The starting design is a 76-residue minibinder that lays its second and third helices against a largely helical patch of its target, a PIG-L family deacetylase from Phenylobacterium.

Target sequence: MAIVYILAHFDDEYFATPLIARNAEMEIEQRFLYVADYADPVLATRRLAETRAYLARLGVRAEHIVHVGAGSGAWDGQVHRHLPRLHDLLAAELARIETVSRLFVTAWEGGHMDHDACAALAVRLSGGAPVEHFSLYNGPQLPGRLFRAGVPLTENGPPIRVRMSSREWLTFAAGVRYFPSQARTWLGLWPVMFANYLARGFGYQSLRPARVYERPHAGPLLYERMYSVTYAEVAAAIRTAWSPSSSNEIVRRDQKGSNLNV

Starting binder: MTKEERAKEIYKEYEELEKEFDELAEKSSDKKEVKPKMFQKFADFLDKNNDDGENFPPLVALIVRFVKYLYEYSLS

In silico complex, binder last:
Amino acid sequence: MAIVYILAHFDDEYFATPLIARNAEMEIEQRFLYVADYADPVLATRRLAETRAYLARLGVRAEHIVHVGAGSGAWDGQVHRHLPRLHDLLAAELARIETVSRLFVTAWEGGHMDHDACAALAVRLSGGAPVEHFSLYNGPQLPGRLFRAGVPLTENGPPIRVRMSSREWLTFAAGVRYFPSQARTWLGLWPVMFANYLARGFGYQSLRPARVYERPHAGPLLYERMYSVTYAEVAAAIRTAWSPSSSNEIVRRDQKGSNLNV
Amino acid sequence: MTKEERAKEIYKEYEELEKEFDELAEKSSDKKEVKPKMFQKFADFLDKNNDDGENFPPLVALIVRFVKYLYEYSLS
Repeated sequence: MAIVYILAHFDDEYFATPLIARNAEMEIEQRFLYVADYADPVLATRRLAETRAYLARLGVRAEHIVHVGAGSGAWDGQVHRHLPRLHDLLAAELARIETVSRLFVTAWEGGHMDHDACAALAVRLSGGAPVEHFSLYNGPQLPGRLFRAGVPLTENGPPIRVRMSSREWLTFAAGVRYFPSQARTWLGLWPVMFANYLARGFGYQSLRPARVYERPHAGPLLYERMYSVTYAEVAAAIRTAWSPSSSNEIVRRDQKGSNLNV
Repeated sequence: MTKEERAKEIYKEYEELEKEFDELAEKSSDKKEVKPKMFQKFADFLDKNNDDGENFPPLVALIVRFVKYLYEYSLS
């Protein structure tokens, strides 16, 4: 019986440190599936090694960390353009796990198109297991490049909070050392995220399957402001990725009476 | 050693670390290159002085101080 994380990029797990550490203390088996690909295989190898070192620090074995998207061509910002192939690759890895008790995924929050695309994949592949998602970064009602980090989107419902011990806080704070290849990125995210987690704790939310067919929030999304990708593009990719219905027979048997092809 | 004595050691070590930050800043005017190095050194300092969570109050205070240092450095 395992908890499975479906994540976009190497280092996404750092946002969920309180959850991962807590589950490791409870001796819950945790498996990590990374969806996005990298154009530079040297970079991919380095970043995977950083993720493996950090997750090992949190008690996760290397064989439970899989770069599912390796060679898929789904580079940064392009996961939504490769959903059928990534679906099949993820399905194959999930089939190797005897029992999936719960899925955790990068939040459907309009922060990054790859995070949102992973949320759609997780919902599609859940097999009746509960799907939870955790915020990385988003920016509703903020201008330009301004963002929030570690703040669950209110449109995703009330968060379940994971309180952190002093040891967990310091493990989290120092854990950024494991990602030197991403040090520039974490210079911007780490102070904001640490302050929010210190003030409010870490939170995750239940992901209703229907949410991945709704705009994350009103107004421009953070990824629309930061990149040349629109919500319309991501939504269209999701709506067409699983059609037609014959390939979806197994997923439908696990669903609570809804028809996905409607 | 008391918690107060340990905290004084940690603050003293941070003062030495901040001198290293100053030296890094002197050697290069490229803040985009220097700031990630300062950050990695600070993260190593946090890990070294964690003592399984026992030093939470002084280390949180030093996180705040480091963030302030980075902000002021960015403006300089």

At the centre, binder Phe39, Leu46, Phe56, Leu59 and Ile63 cover a hydrophobic surface that includes target Leu170, Leu187, Trp190 and Phe194. At the rim, binder Asp44 and Asp52 form salt bridges with target Arg177 and Arg167, respectively.

All structures here are computer models, and all binding effects are predicted from them, not measured. Each variant is built on and compared with the incumbent, the best design so far.

## Variant 1: F39L

Scoring F39L suggests far poorer binding. Binder Phe39, on helix 2, nestles among target Val176, Trp186, Leu187 and Trp190, whereas the leucine variant finds no reliable pose. Leucine is hydrophobic too, but probably lacks the size and flat face to fill this site.

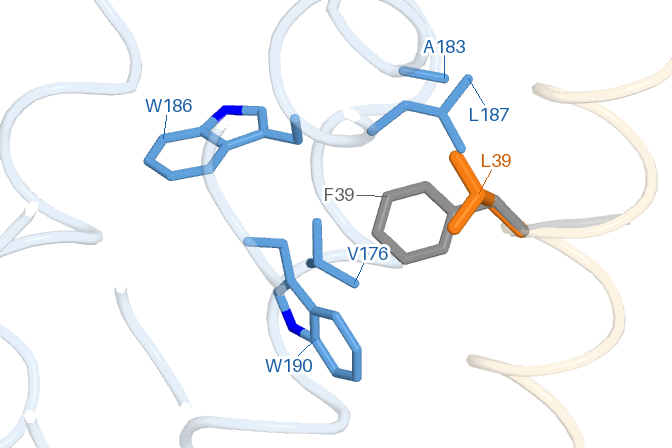
F39L laid onto the earlier pose, with the old side chain gray, the new one orange, and target Val176, Trp186, Leu187 and Trp190 blue. Here and below, any dashes link polar atoms that lie close in one sampled model; the text counts only contacts that most of the models share.

## Variant 2: I63Q

The I63Q variant is predicted to lose much of its affinity. Binder Ile63, on helix 3, rests against target Trp190 and Phe194. With glutamine the binder cannot be placed with confidence, plausibly because burying an amide there leaves it short of hydrogen-bond partners.

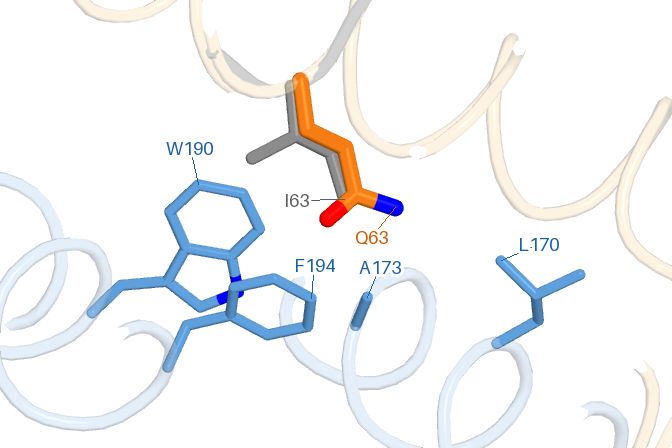
I63Q laid onto the earlier pose, near target Trp190 and Phe194.

## Variant 3: P36L and D47H

The pair P36L and D47H is worth a look, because it impairs predicted binding. On binder helix 2, position 36 keeps target Arg184 but trades Leu187 for Ala183, while position 47 keeps target Arg177 and adds Tyr178. Binder Lys32 loses its backbone hydrogen bond to target Arg184, and binder Gln40 leaves target Pro180. These losses may outweigh the gains, though neither mutation can be blamed alone.

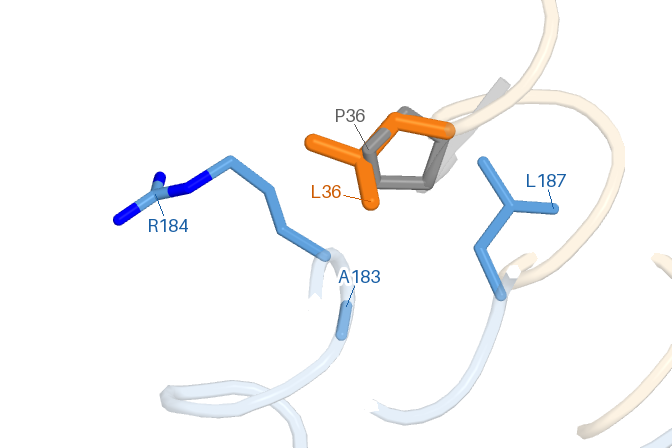
P36L beside target Ala183, Arg184 and Leu187.

## Variant 4: L59I

Seemingly, the L59I variant's modelled affinity is far below the incumbent's. Binder Leu59, on helix 3, meets target Leu170, and its replacement leaves no convincing pose. Isoleucine is the same size but branches nearer the backbone, so shape is the likely problem.

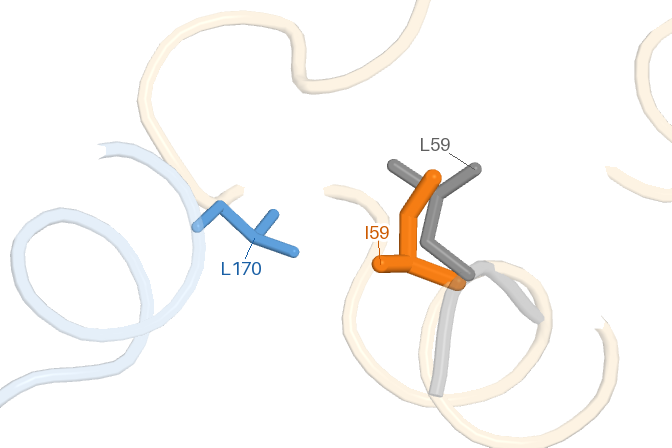
L59I laid onto the earlier pose, beside target Leu170.

## Variant 5: F39T

When F39T is introduced into the incumbent, predicted binding declines sharply, and no dependable pose emerges. Small, polar threonine presumably cannot replace the binder's ring against target Val176, Trp186, Leu187 and Trp190. As with leucine, lost aromatic bulk fits the result.

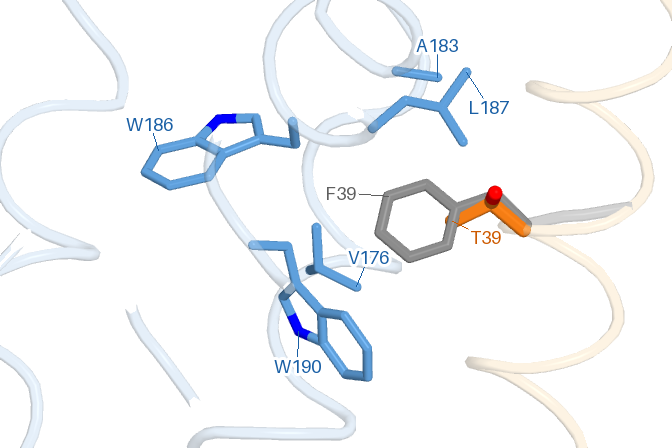
F39T laid onto the earlier pose, among target Val176, Trp186, Leu187 and Trp190.

## Variant 6: A43S and I63L

Against the target, the variant with A43S and I63L is predicted to perform far worse than the incumbent. Binder Ala43, on helix 2, normally touches target Arg177, and binder Ile63 meets target Trp190 and Phe194. The new pose is uncertain, and the added hydroxyl, the shifted branch or both could be responsible.

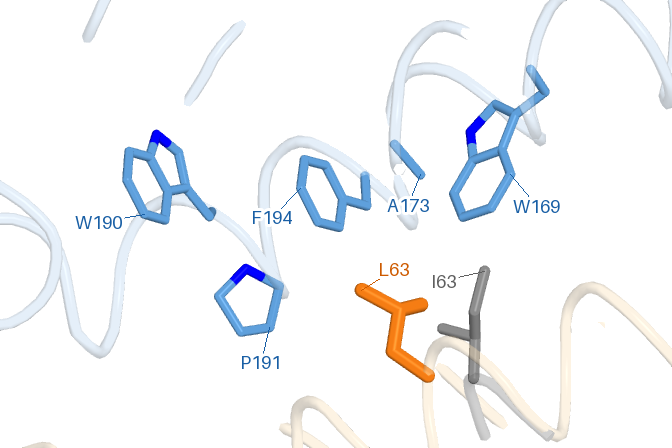
I63L with target Trp169, Trp190 and Phe194.

## Variant 7: Q40E

Scoring Q40E suggests much weaker binding. Binder Gln40, on helix 2, lies against Pro180 in a target loop, and the variant has no trustworthy pose. Glutamate keeps the shape but adds a charge, which may be costly to shield from water against proline.

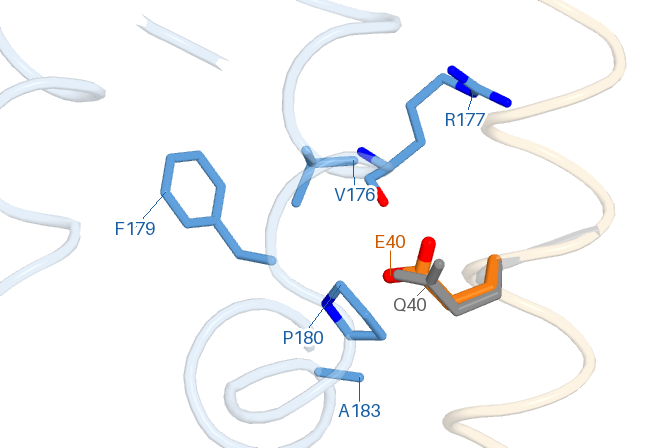
Q40E laid onto the earlier pose, near target Arg177, Phe179 and Pro180.

## Variant 8: K32D

The K32D variant gains predicted affinity and replaces the starting design as incumbent. Position 32, on binder helix 2, keeps its backbone hydrogen bond to target Arg184, and a negative charge probably suits that neighbour better than a positive one.

Elsewhere, binder Phe39 reaches target Ala183, and hydrogen bonds form from binder Gln40 to the target's Arg177 backbone and from binder Asn50 to target Thr171. Binder Leu46 and Ile63 let go of target Ala173 and Phe194, respectively.

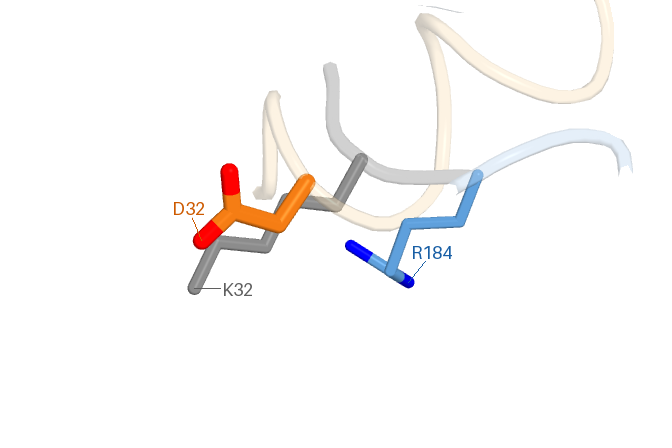
K32D beside target Arg184.

## Variant 9: L46H

L46H deserves attention, because it severely impairs computed binding. In the incumbent, Leu46 on helix 2 sits against target Ala174 and Trp190. Histidine yields no reliable pose, suggesting that its polar ring fits this nonpolar spot poorly.

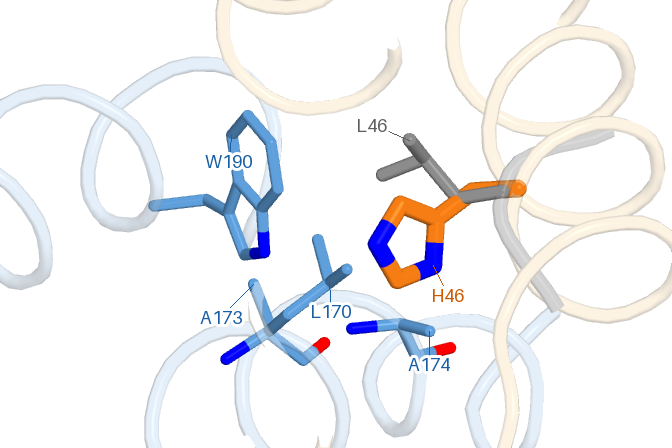
L46H laid onto the earlier pose, near target Ala173, Ala174 and Trp190.

## Variant 10: D47E

The D47E variant's predicted affinity seems about the same as the incumbent's, so Asp47 stays. This helix 2 aspartate leans on target Arg177 and forms a salt bridge with it. The longer glutamate still touches Arg177 but pairs with target Arg57 instead, apparently an even exchange.

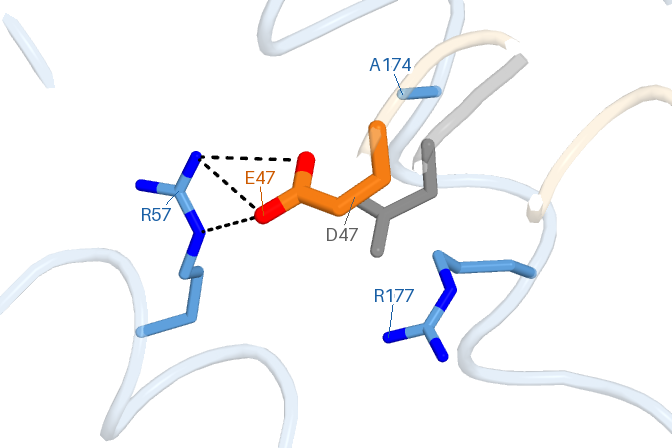
D47E with target Arg57, Ala174 and Arg177.

## Variant 11: E54P

When E54P enters the incumbent, modelled binding falls steeply. Binder Glu54, on helix 3, forms a salt bridge with target Arg167, while proline makes no lasting contact. Binder Ile63 also shifts from target Trp169 to Phe194. The lost charge pair is a likely cause, and proline's constrained backbone may add to the cost.

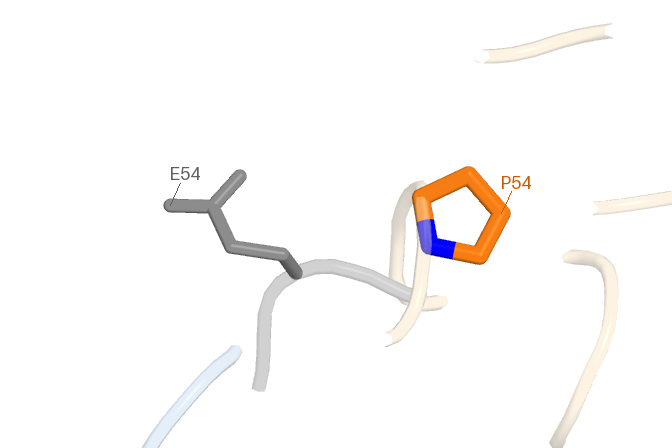
E54P with the old binder laid onto the new pose, and no target residue close enough to draw.

## Variant 12: A43G and V67T

The variant with A43G and V67T is predicted to perform better than the incumbent, and both mutations carry forward. Binder Ala43 rested on target Val176 and Arg177, whereas Gly43 makes a backbone hydrogen bond to Arg177. On binder helix 3, Val67 only grazed target Pro191, and Thr67 lightly brushes both Pro191 and Trp190.

Binder Phe39 and Gln40 now pack against target Arg177, though Gln40 loses its hydrogen bond there. Binder Pro36 moves from target Arg184 to Pro180, and binder Asp32 loses its backbone hydrogen bond to Arg184. Removing a methyl group may let helix 2 settle closer, but the two mutations' effects cannot be separated.

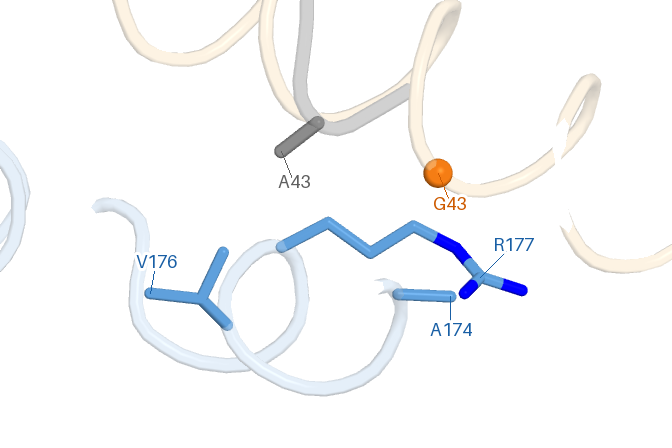
A43G with target Ala174, Val176 and Arg177.

## Variant 13: G53D

Scoring G53D points to far poorer binding. Gly53, in a binder loop, skims target Ser166, Arg167 and Leu170. Aspartate retains only a faint contact with Ser166, and neighbouring binder Asp52 loses its salt bridge to target Arg167. Glycine may permit a loop shape that holds this bridge in place.

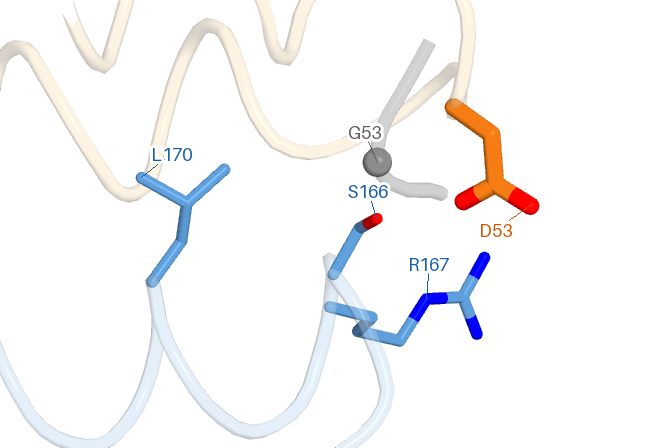
G53D near target Ser166, Arg167 and Leu170.

## Variant 14: D52W and L70G

The variant with D52W and L70G suffers a large loss of predicted affinity. It removes both the binder loop's salt bridge to target Arg167 and the helix 3 side chain covering target Leu187, and no credible pose remains. Either loss could matter, as could glycine's tendency to loosen a helix.

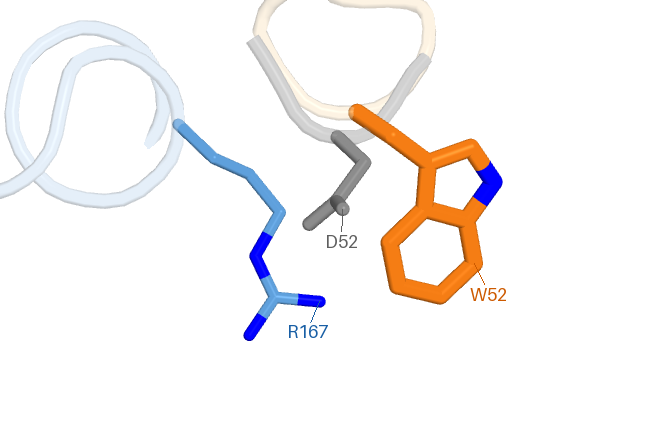
D52W beside target Arg167.

## Variant 15: K35L

K35L merits a look, because it improves predicted binding, and it is kept. In the incumbent, Lys35 on helix 2 has no persistent target contact, while leucine just reaches target Ala183 and Arg184. Binder Ile63 exchanges target Trp169 for Phe194, and binder Phe39 leaves target Arg177. These contacts hardly explain the gain, although removing a positive charge near target Arg184 may help.

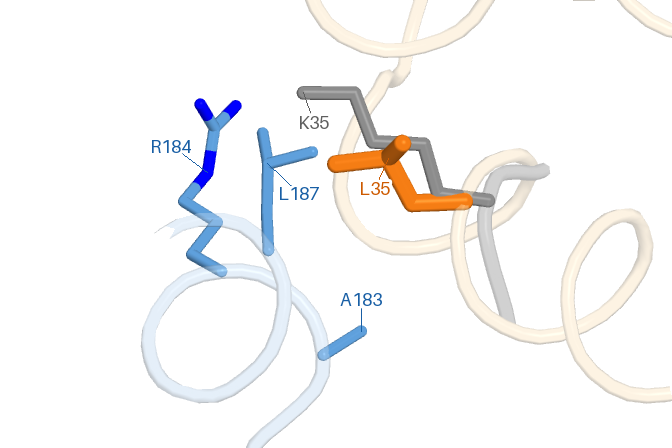
K35L near target Ala183, Arg184 and Leu187.

## What this target wants

The best design carries K32D, K35L, A43G and V67T. It is predicted to bind far better than the start, with a confidently modelled interface.

Final binder: MTKEERAKEIYKEYEELEKEFDELAEKSSDKDEVLPKMFQKFGDFLDKNNDDGENFPPLVALIVRFTKYLYEYSLS

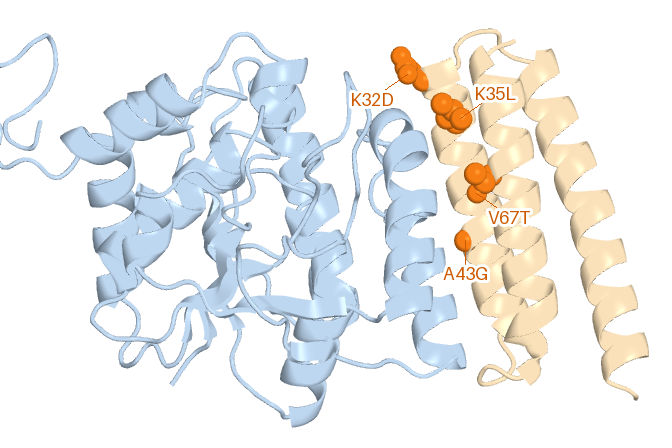
The whole final complex, with the target pale blue, the binder pale orange and the side chains that differ from the start as orange spheres.

The predictions favor a closely fitted hydrophobic centre. On the binder, that means aromatic Phe39 against target Val176, Ala183, Leu187 and Trp190, Leu46 against target Ala173 and Ala174, Leu59 against target Leu170, and Ile63 against target Trp190 and Phe194. Binder Phe42, Phe56, Phe66 and Leu70 complete this surface, though none was varied alone.

At the rim, they favor acids facing the target's arginines. In the final model, binder Asp32 pairs with target Arg184, binder Asp44 and Asp47 with target Arg177, and binder Asp52 with target Arg167. Binder Asp47 also reaches target Arg57, and glutamate serves about as well at that position. The models further prefer a binder with Gln40, Gly53 and Glu54 retained, leucine at 35, and Gly43 and Thr67 taken together.

The predictions argue against shrinking binder Phe39, putting polar groups at 46 or 63, moving the branch at 59, placing proline at 54, or leaving lysines near target Arg184. Negative charge appears to help only where it fits, since new acids at binder positions 40 and 53 both weaken predicted binding greatly.